# Mutating a minibinder against a MobB domain

The target is molybdopterin-guanine dinucleotide biosynthesis protein B (MobB) domain-containing protein.

Target sequence: MLLKSPPLLGFCAYSGTGKTTLLTQLIPVLKEHGLKIGLVKHAHHGFDTDLPGKDSYKLRKAGACEMLVASAKRWALVHESPERTGDPVLEELLPHLSLEELDLVLVEGFKHESLPKIELHRPSLGKPYLFPNVPGIIALATDLAPREDIEIPVLDLNKIDEIAEFIMGKYSG

Starting binder: QSLLSRAIEALIRFFADNPDQLIKVFEQYIESYKNMAEENKGTEEGKYYERKYEEMKQAGEEYKRKLAAQ

In silico complex, binder last:
Amino acid sequence: MLLKSPPLLGFCAYSGTGKTTLLTQLIPVLKEHGLKIGLVKHAHHGFDTDLPGKDSYKLRKAGACEMLVASAKRWALVHESPERTGDPVLEELLPHLSLEELDLVLVEGFKHESLPKIELHRPSLGKPYLFPNVPGIIALATDLAPREDIEIPVLDLNKIDEIAEFIMGKYSG
Amino acid sequence: QSLLSRAIEALIRFFADNPDQLIKVFEQYIESYKNMAEENKGTEEGKYYERKYEEMKQAGEEYKRKLAAQ
Repeated sequence: MLLKSPPLLGFCAYSGTGKTTLLTQLIPVLKEHGLKIGLVKHAHHGFDTDLPGKDSYKLRKAGACEMLVASAKRWALVHESPERTGDPVLEELLPHLSLEELDLVLVEGFKHESLPKIELHRPSLGKPYLFPNVPGIIALATDLAPREDIEIPVLDLNKIDEIAEFIMGKYSG
Repeated sequence: QSLLSRAIEALIRFFADNPDQLIKVFEQYIESYKNMAEENKGTEEGKYYERKYEEMKQAGEEYKRKLAAQ
């Protein structure tokens, strides 16, 4: 019996381009087409998944290396790595997802990892394109298409159904 | 099957009609991993990037060889 691993698709953009806004619009559309979507996000600063004063916060701060909190409809696993330095490594994180149950995993961040990526770009931000220097970019989603021809598809950042159809045409086969 | 192997298979599929572009993608990854390995030399992160550099280099060479045999 072979384990089935869903495809990965990255999203890269400069801060302020609207990456989270796009993903919150995209995931419901993909779900309407029957896809079970996973998500991995690189948080560049420390984060908490719980509030001060809650039981889970107190127990985690007491020093548990791992904490699993569950209810009838959801569970969350927190793994503490206080001795770790450097950025998280995507390959080390993926086994924590139930990959057999997912049809597609979206990846926000991890620009140095080897995976296909869509660049989000807004010329009004005054930043250069990523695709010339960030490897693996398979499409450019932008609100103003470049004047030059480029060798990757150009998608309209404001047309979420177009982006979803591009993704499904490439990954659902 | 490793993450890198799955990523390579996906890239081959995405660039099936544009092999010259895929070769550029391999070269970009190879250079990126080489630079990251050098920037992090002597650390576990550096060893990770060195392994990825070697794996991507081998994958690119294999792809070019298979392309030339068509």

Every structure and mutation effect here is a computer prediction, not a measurement.

## Round 1: A10→S

A10, in the binder's first helix, rests against the target's P116. The predicted verdict on serine here: strongly stabilizing for binding. This design becomes the reference, the one that new mutations build on and are compared with.

S10 keeps that contact, adds target P7 and L8, and hydrogen-bonds to the L8 backbone. Its small hydroxyl probably anchors the helix without crowding it.

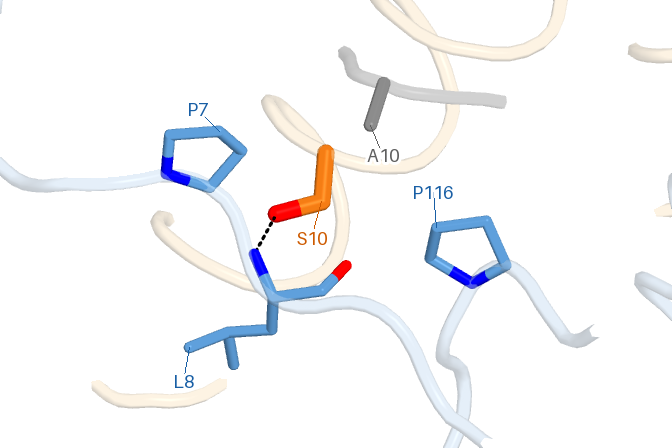
A10→S beside target P7, L8 and P116, with the old side chain gray, the new one orange and target residues blue. Here and below, any dashes link polar atoms that lie close in one sampled model; the text follows the consensus of the predictions, so the two can differ.

## Round 2: Y29→R

Binder Y29, in helix 2, lies against target S114 and P135 and hydrogen-bonds to K117 and the backbones of L115 and P135. In this model, arginine appears to leave the binder worse at binding, so the reference stands.

R29 bonds to target S114 and the H112 backbone instead, while binder Y33 loses its backbone bonds to both. The new bonds seem a poor trade for the tyrosine network.

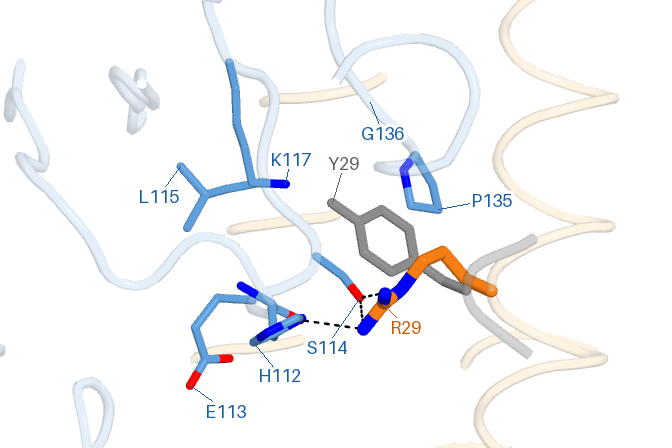
Y29→R near target H112, S114, K117 and P135.

## Round 3: F15→P

F15, in binder helix 1, covers target G136 and I138. The model suggests that proline leaves affinity far lower than before, and it is dropped.

P15 only grazes target K170. Losing the ring's nonpolar contacts likely hurts, and proline may also distort the helix end.

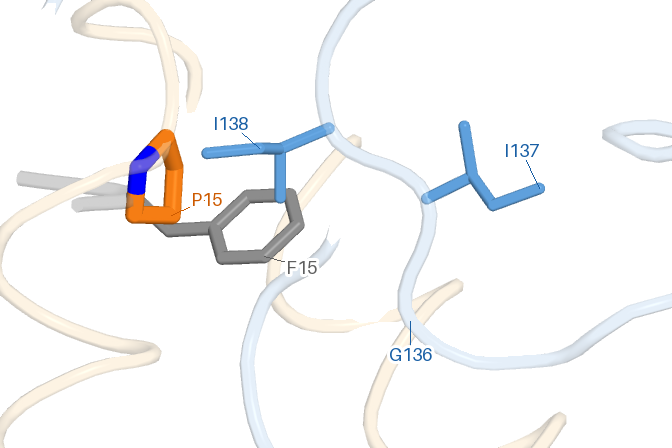
F15→P beside target G136, I137 and I138.

## Round 4: R6→E

Binder R6, early in helix 1, only brushes target S5, L8 and L99. With glutamate, the binder is predicted to match the reference, which stays.

E6 meets target L8 and L94, while binder L3 lets go of target L90 and E91. The gains and losses may cancel.

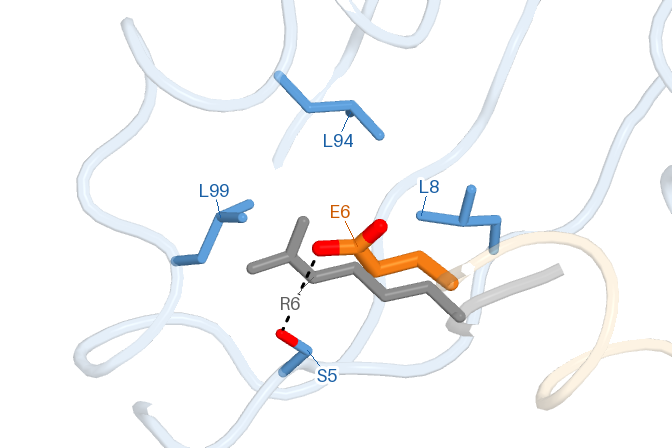
R6→E among target S5, L8, L94 and L99.

## Round 5: L11→M and Y29→F

Binder L11 touches target L115 and P116 from helix 1, and Y29 bonds to target K117 and nearby backbone. The double mutant is expected to stick less well than the reference and is set aside.

M11 retains only target P116. F29 still lies against the target but makes no hydrogen bonds. The missing hydroxyl is a plausible cause, though methionine may share the blame.

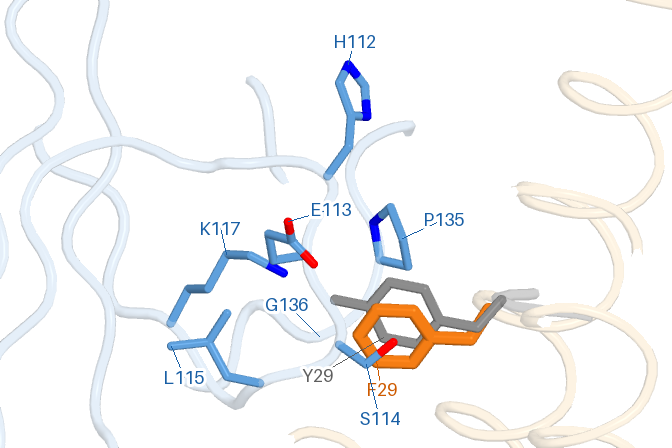
Y29→F near target S114, K117, P135 and G136.

## Round 6: L11→N and F15→L

Binder L11 and F15 together cover target L115, P116, G136 and I138. The computed verdict on this pair: severely destabilizing for binding. Neither is kept.

The model cannot place the binder reliably. A polar amide and a smaller side chain may erode the greasy face of helix 1.

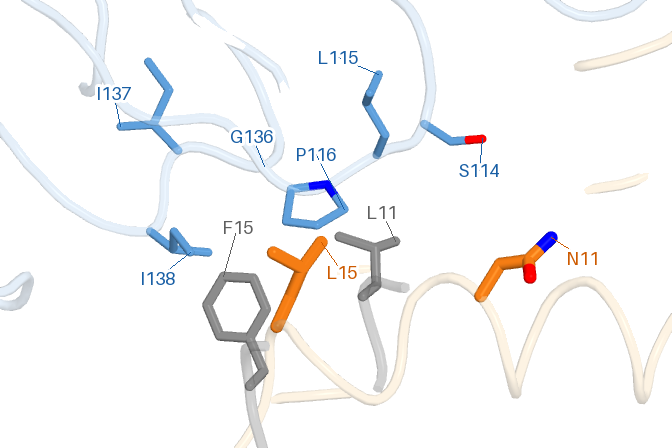
L11→N and F15→L near target L115, P116, G136 and I138.

## Round 7: F14→I

Binder F14, in helix 1, nestles among target P7, L9, P116, I138 and K170. In this model, isoleucine appears to make binding much worse, and the reference holds.

No dependable binding arrangement emerges. A shorter, branched side chain probably cannot fill the space the ring occupies.

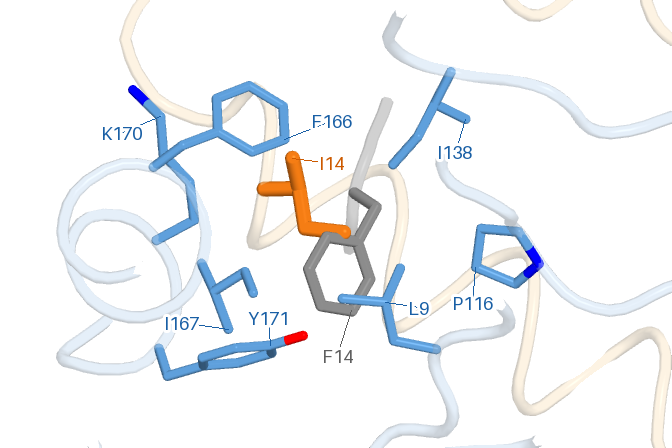
F14→I amid target L9, P116, I138 and K170.

## Round 8: L3→F, R6→A and V25→T

L3, in the binder's opening loop, touches target L90 and E91. Binder R6 skims the surface, and V25 in helix 2 meets target G136. The model suggests that these mutations leave affinity about where it was, and they are not carried forward.

F3 finds no lasting partner, and A6 and T25 make only glancing contact. The original contacts may contribute little.

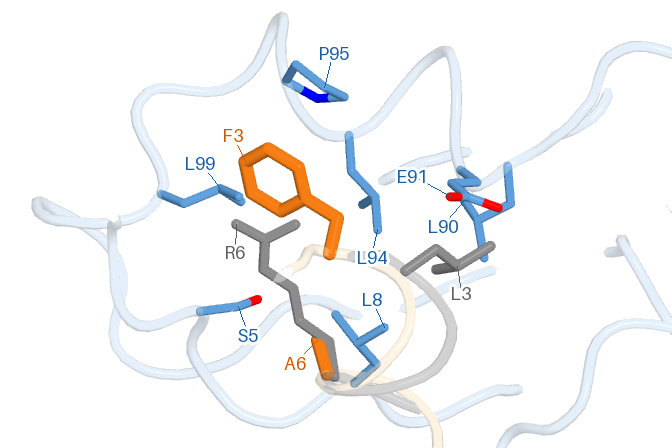
L3→F and R6→A near target S5, L8, L90 and E91.

## Round 9: R6→S

Binder R6 sits loosely by target S5, L8 and L99. The serine version is predicted to bind about as well as the reference, which remains in place.

S6 hydrogen-bonds to target S5, while contacts with target L90 and P7 slip elsewhere. This position seems tolerant of varied chemistry.

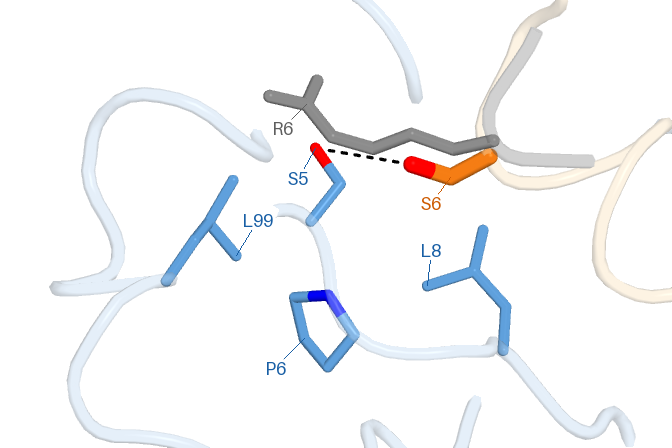
R6→S beside target S5, P6, L8 and L99.

## Round 10: S5→T, I8→T and A16→K

Binder I8 lies in helix 1, with S5 and A16 in the flanking loops, and none consistently touches the target. The triple mutant is expected to stick better than the reference and replaces it.

T5 meets target E91, T8 hydrogen-bonds to target S114, and K16 reaches target G173 and bonds to the K170 backbone. Both ends of the helix may now be better secured, but no single mutation can take the credit.

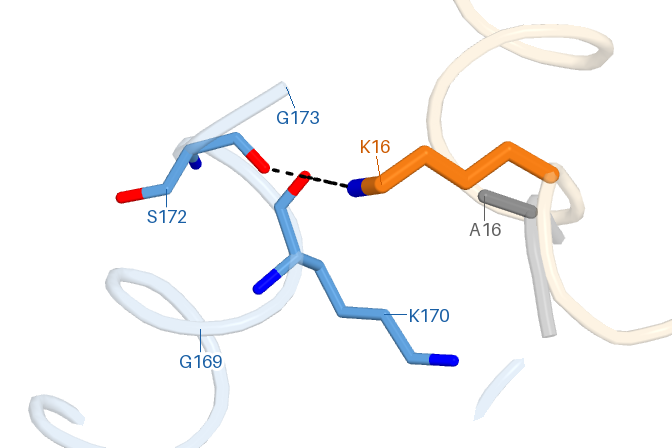
A16→K near target K170, S172 and G173.

## Round 11: F14→W and Y29→Q

Binder F14 sits by target P116 and I138, while Y29 now bonds to target K117 and the E113 and P135 backbones. The predicted verdict: destabilizing for binding, so both mutations are discarded.

W14 adds target I167, Y171 and a bond to the L8 backbone. Q29 exchanges tyrosine's bonds for one to the target's H112 backbone. That loss may outweigh anything the larger ring offers.

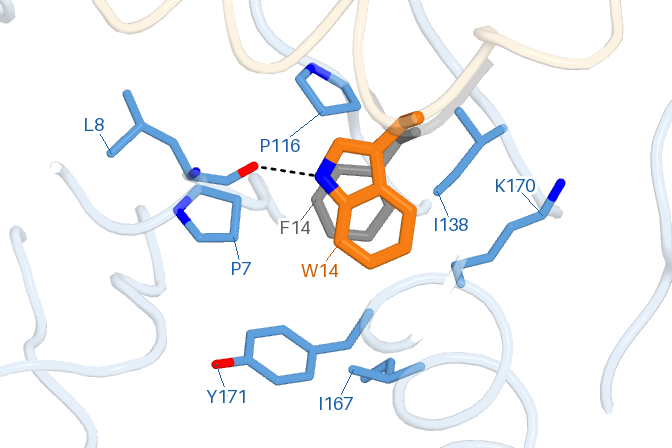
F14→W among target L8, P116, I138, I167 and Y171.

## Round 12: S10→I and F15→Y

Binder S10 bonds to the target's L8 backbone, and F15 covers target G136 and I138. In this model, the pair appears to weaken binding sharply and is not kept.

The binder's position becomes uncertain. Isoleucine adds bulk and removes a bonding hydroxyl, a likely problem, although tyrosine could also fit poorly.

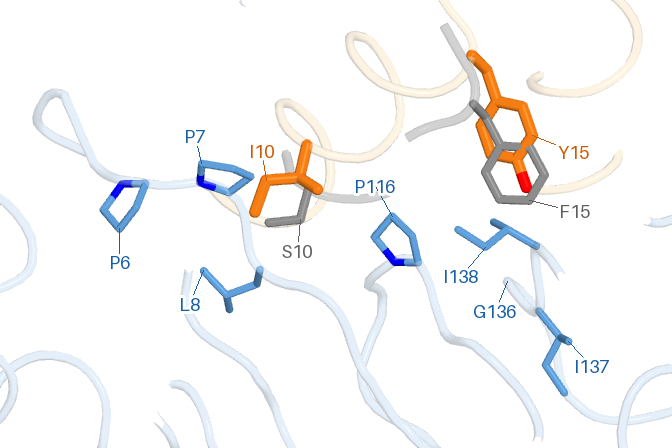
S10→I and F15→Y near target L8, P116, G136 and I138.

## Round 13: S10→M, Y29→Q and Y48→T

Binder S10 and Y29 both bond to target backbone. Y48, in helix 3, touches target V89 and bonds to E113. The model suggests that replacing all three leaves affinity far lower, so the reference stays.

There is no trustworthy complex to inspect. Disturbing several hydrogen-bonding sites at once may be too much.

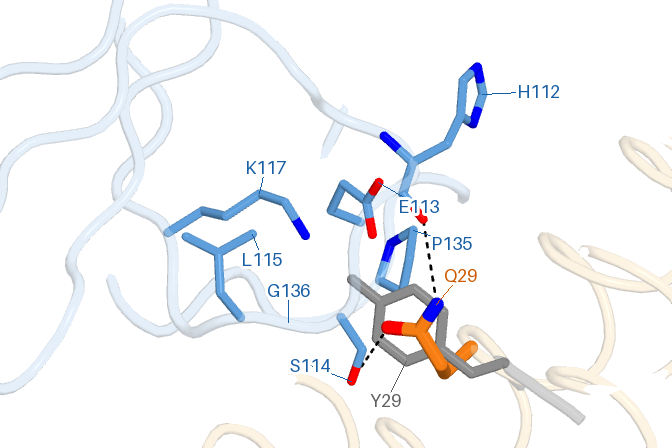
Y29→Q near target E113, S114, K117 and P135.

## Round 14: R6→K and V25→L

Binder R6 now touches target L8, L94 and L99, bonds to S5, and holds E91 through a backbone hydrogen bond and a salt bridge. Binder V25 meets target G136. The double mutant is predicted to outbind the reference and takes its place.

K6 gives up the salt bridge and target L8, while L25 extends to target P135. Binder T8 gains a backbone-to-backbone bond with target S114. The binder may seat more snugly, though the two mutations' shares are unknown.

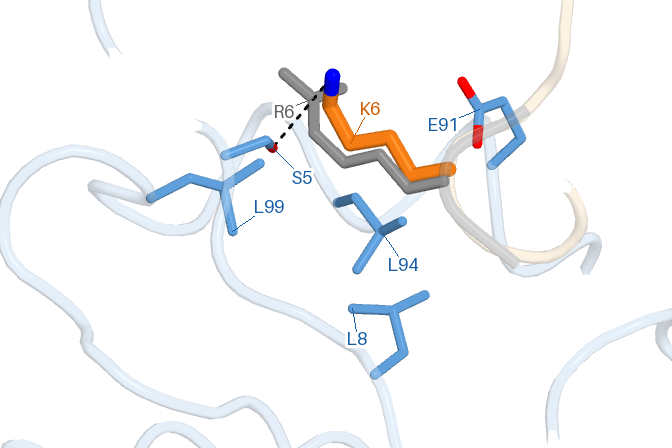
R6→K among target S5, E91, L94 and L99.

## Round 15: S10→R and Y29→F

The hydroxyls of binder S10 and Y29 tie into target backbone around L8 and P135, respectively. With both replaced, the binder is expected to stick far worse than the reference, which stands.

The binder shifts. R10 forms a salt bridge with target E91, but both positions lose their backbone bonds. Arginine is probably too large for serine's niche, and phenylalanine lacks tyrosine's bonding group.

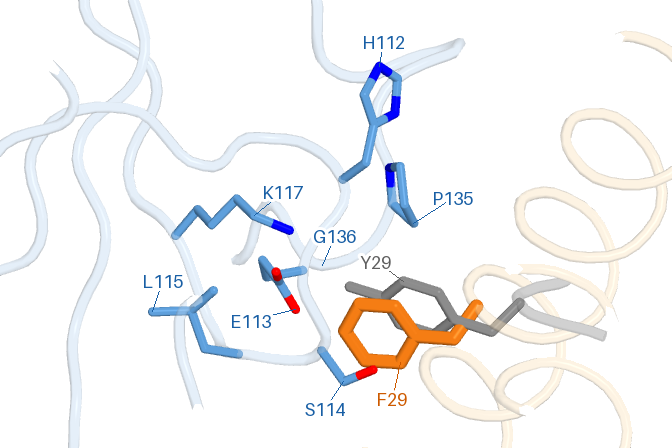
Y29→F beside target S114, L115, P135 and G136.

## Round 16: T8→L, F14→D and Y29→E

Binder T8 bonds to target S114, F14 sits against target P116 and I138, and Y29 bridges target E113, K117 and P135. The computed verdict: heavily destabilizing for binding. All three mutations are dropped.

The model settles on no convincing placement. Swapping interface rings for acids likely carries a steep cost, since charges resist leaving water.

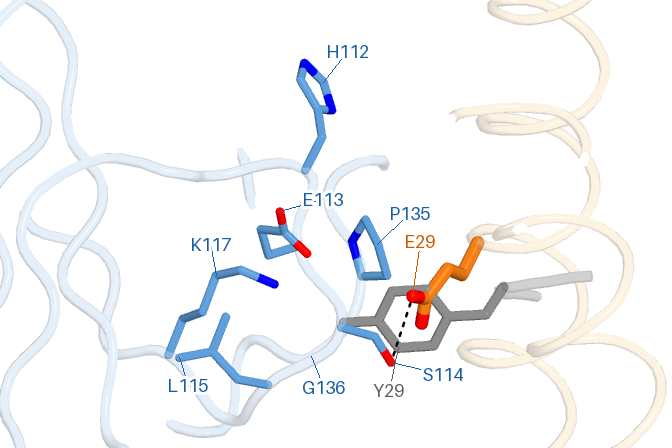
Y29→E near target E113, K117 and P135.

## Round 17: T5→H and E45→Y

Binder T5 touches target E91, while E45 in helix 3 grazes target G86 and D87. In this model, the pair appears to leave binding much poorer and is rejected.

Y45 gains target G86, V89 and a bond to the D87 backbone. However, H5 disengages, and binder K6 loses target L94 and its backbone bond to E91. Loosening the start of helix 1 may outweigh the new contacts.

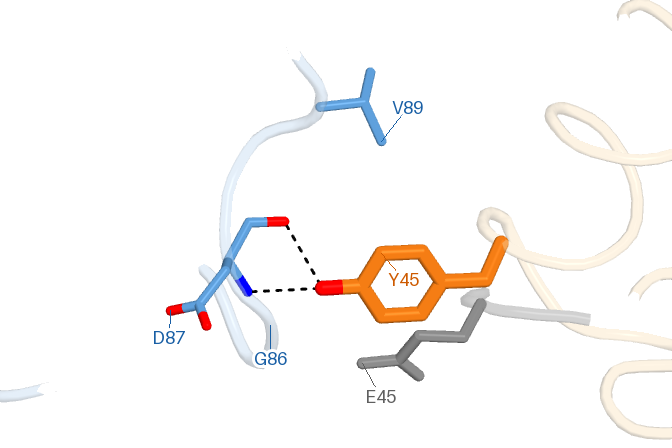
E45→Y beside target G86, D87 and V89.

## Round 18: K16→L

In the current reference, binder loop residue K16 only brushes target G173. The model suggests that leucine leaves affinity far lower than before, so lysine stays.

L16 has no stable partner, and binder Y29 loses touch with target G136. These small changes do not explain so large a drop.

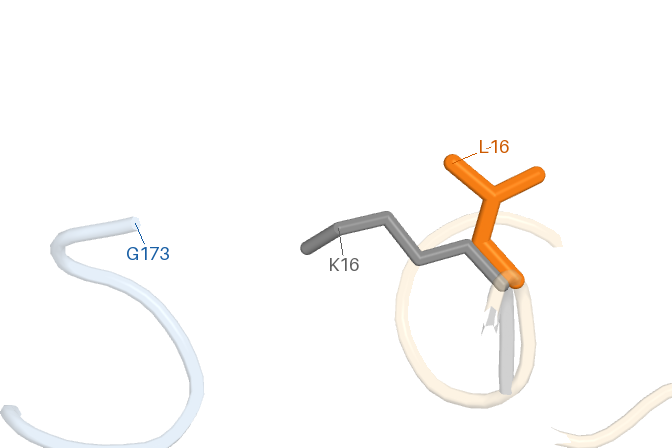
K16→L near target G173.

## What this target wants

The best design comes from round 14 and carries S5→T, R6→K, I8→T, A10→S, A16→K and V25→L. It is predicted to bind far better than the starting design.

Final binder: QSLLTKATESLIRFFKDNPDQLIKLFEQYIESYKNMAEENKGTEEGKYYERKYEEMKQAGEEYKRKLAAQ

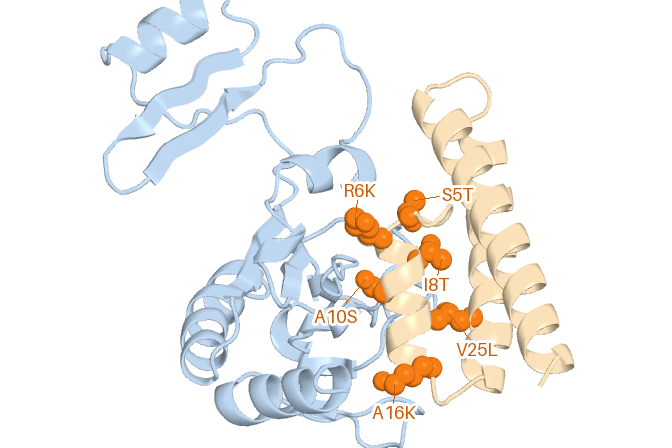
The final complex, with the target pale blue, the binder pale orange and mutated side chains as orange spheres.

Along binder helix 1, the predictions favor a small hydrogen-bonding serine at 10, aimed at the target's L8 backbone. Beside it, they favor leucine at 11 and phenylalanines at 14 and 15, covering the nonpolar patch around target P116 and I138.

On helix 2, they favor tyrosine at 29, combining ring contact with hydrogen bonds around target K117 and P135. Binder Y33 and Y48 extend the network to target H112 through S114, though neither is tested alone. Threonines at 5 and 8 with lysine at 16 help as a group, as do lysine at the otherwise tolerant position 6 and leucine at 25.

The predictions disfavor isoleucine at 14, proline at 15 and leucine at 16. Every design with a bulky residue at 10 or without tyrosine at 29 also fares worse, mostly alongside other mutations. New contacts do not appear to make up for losing these anchors.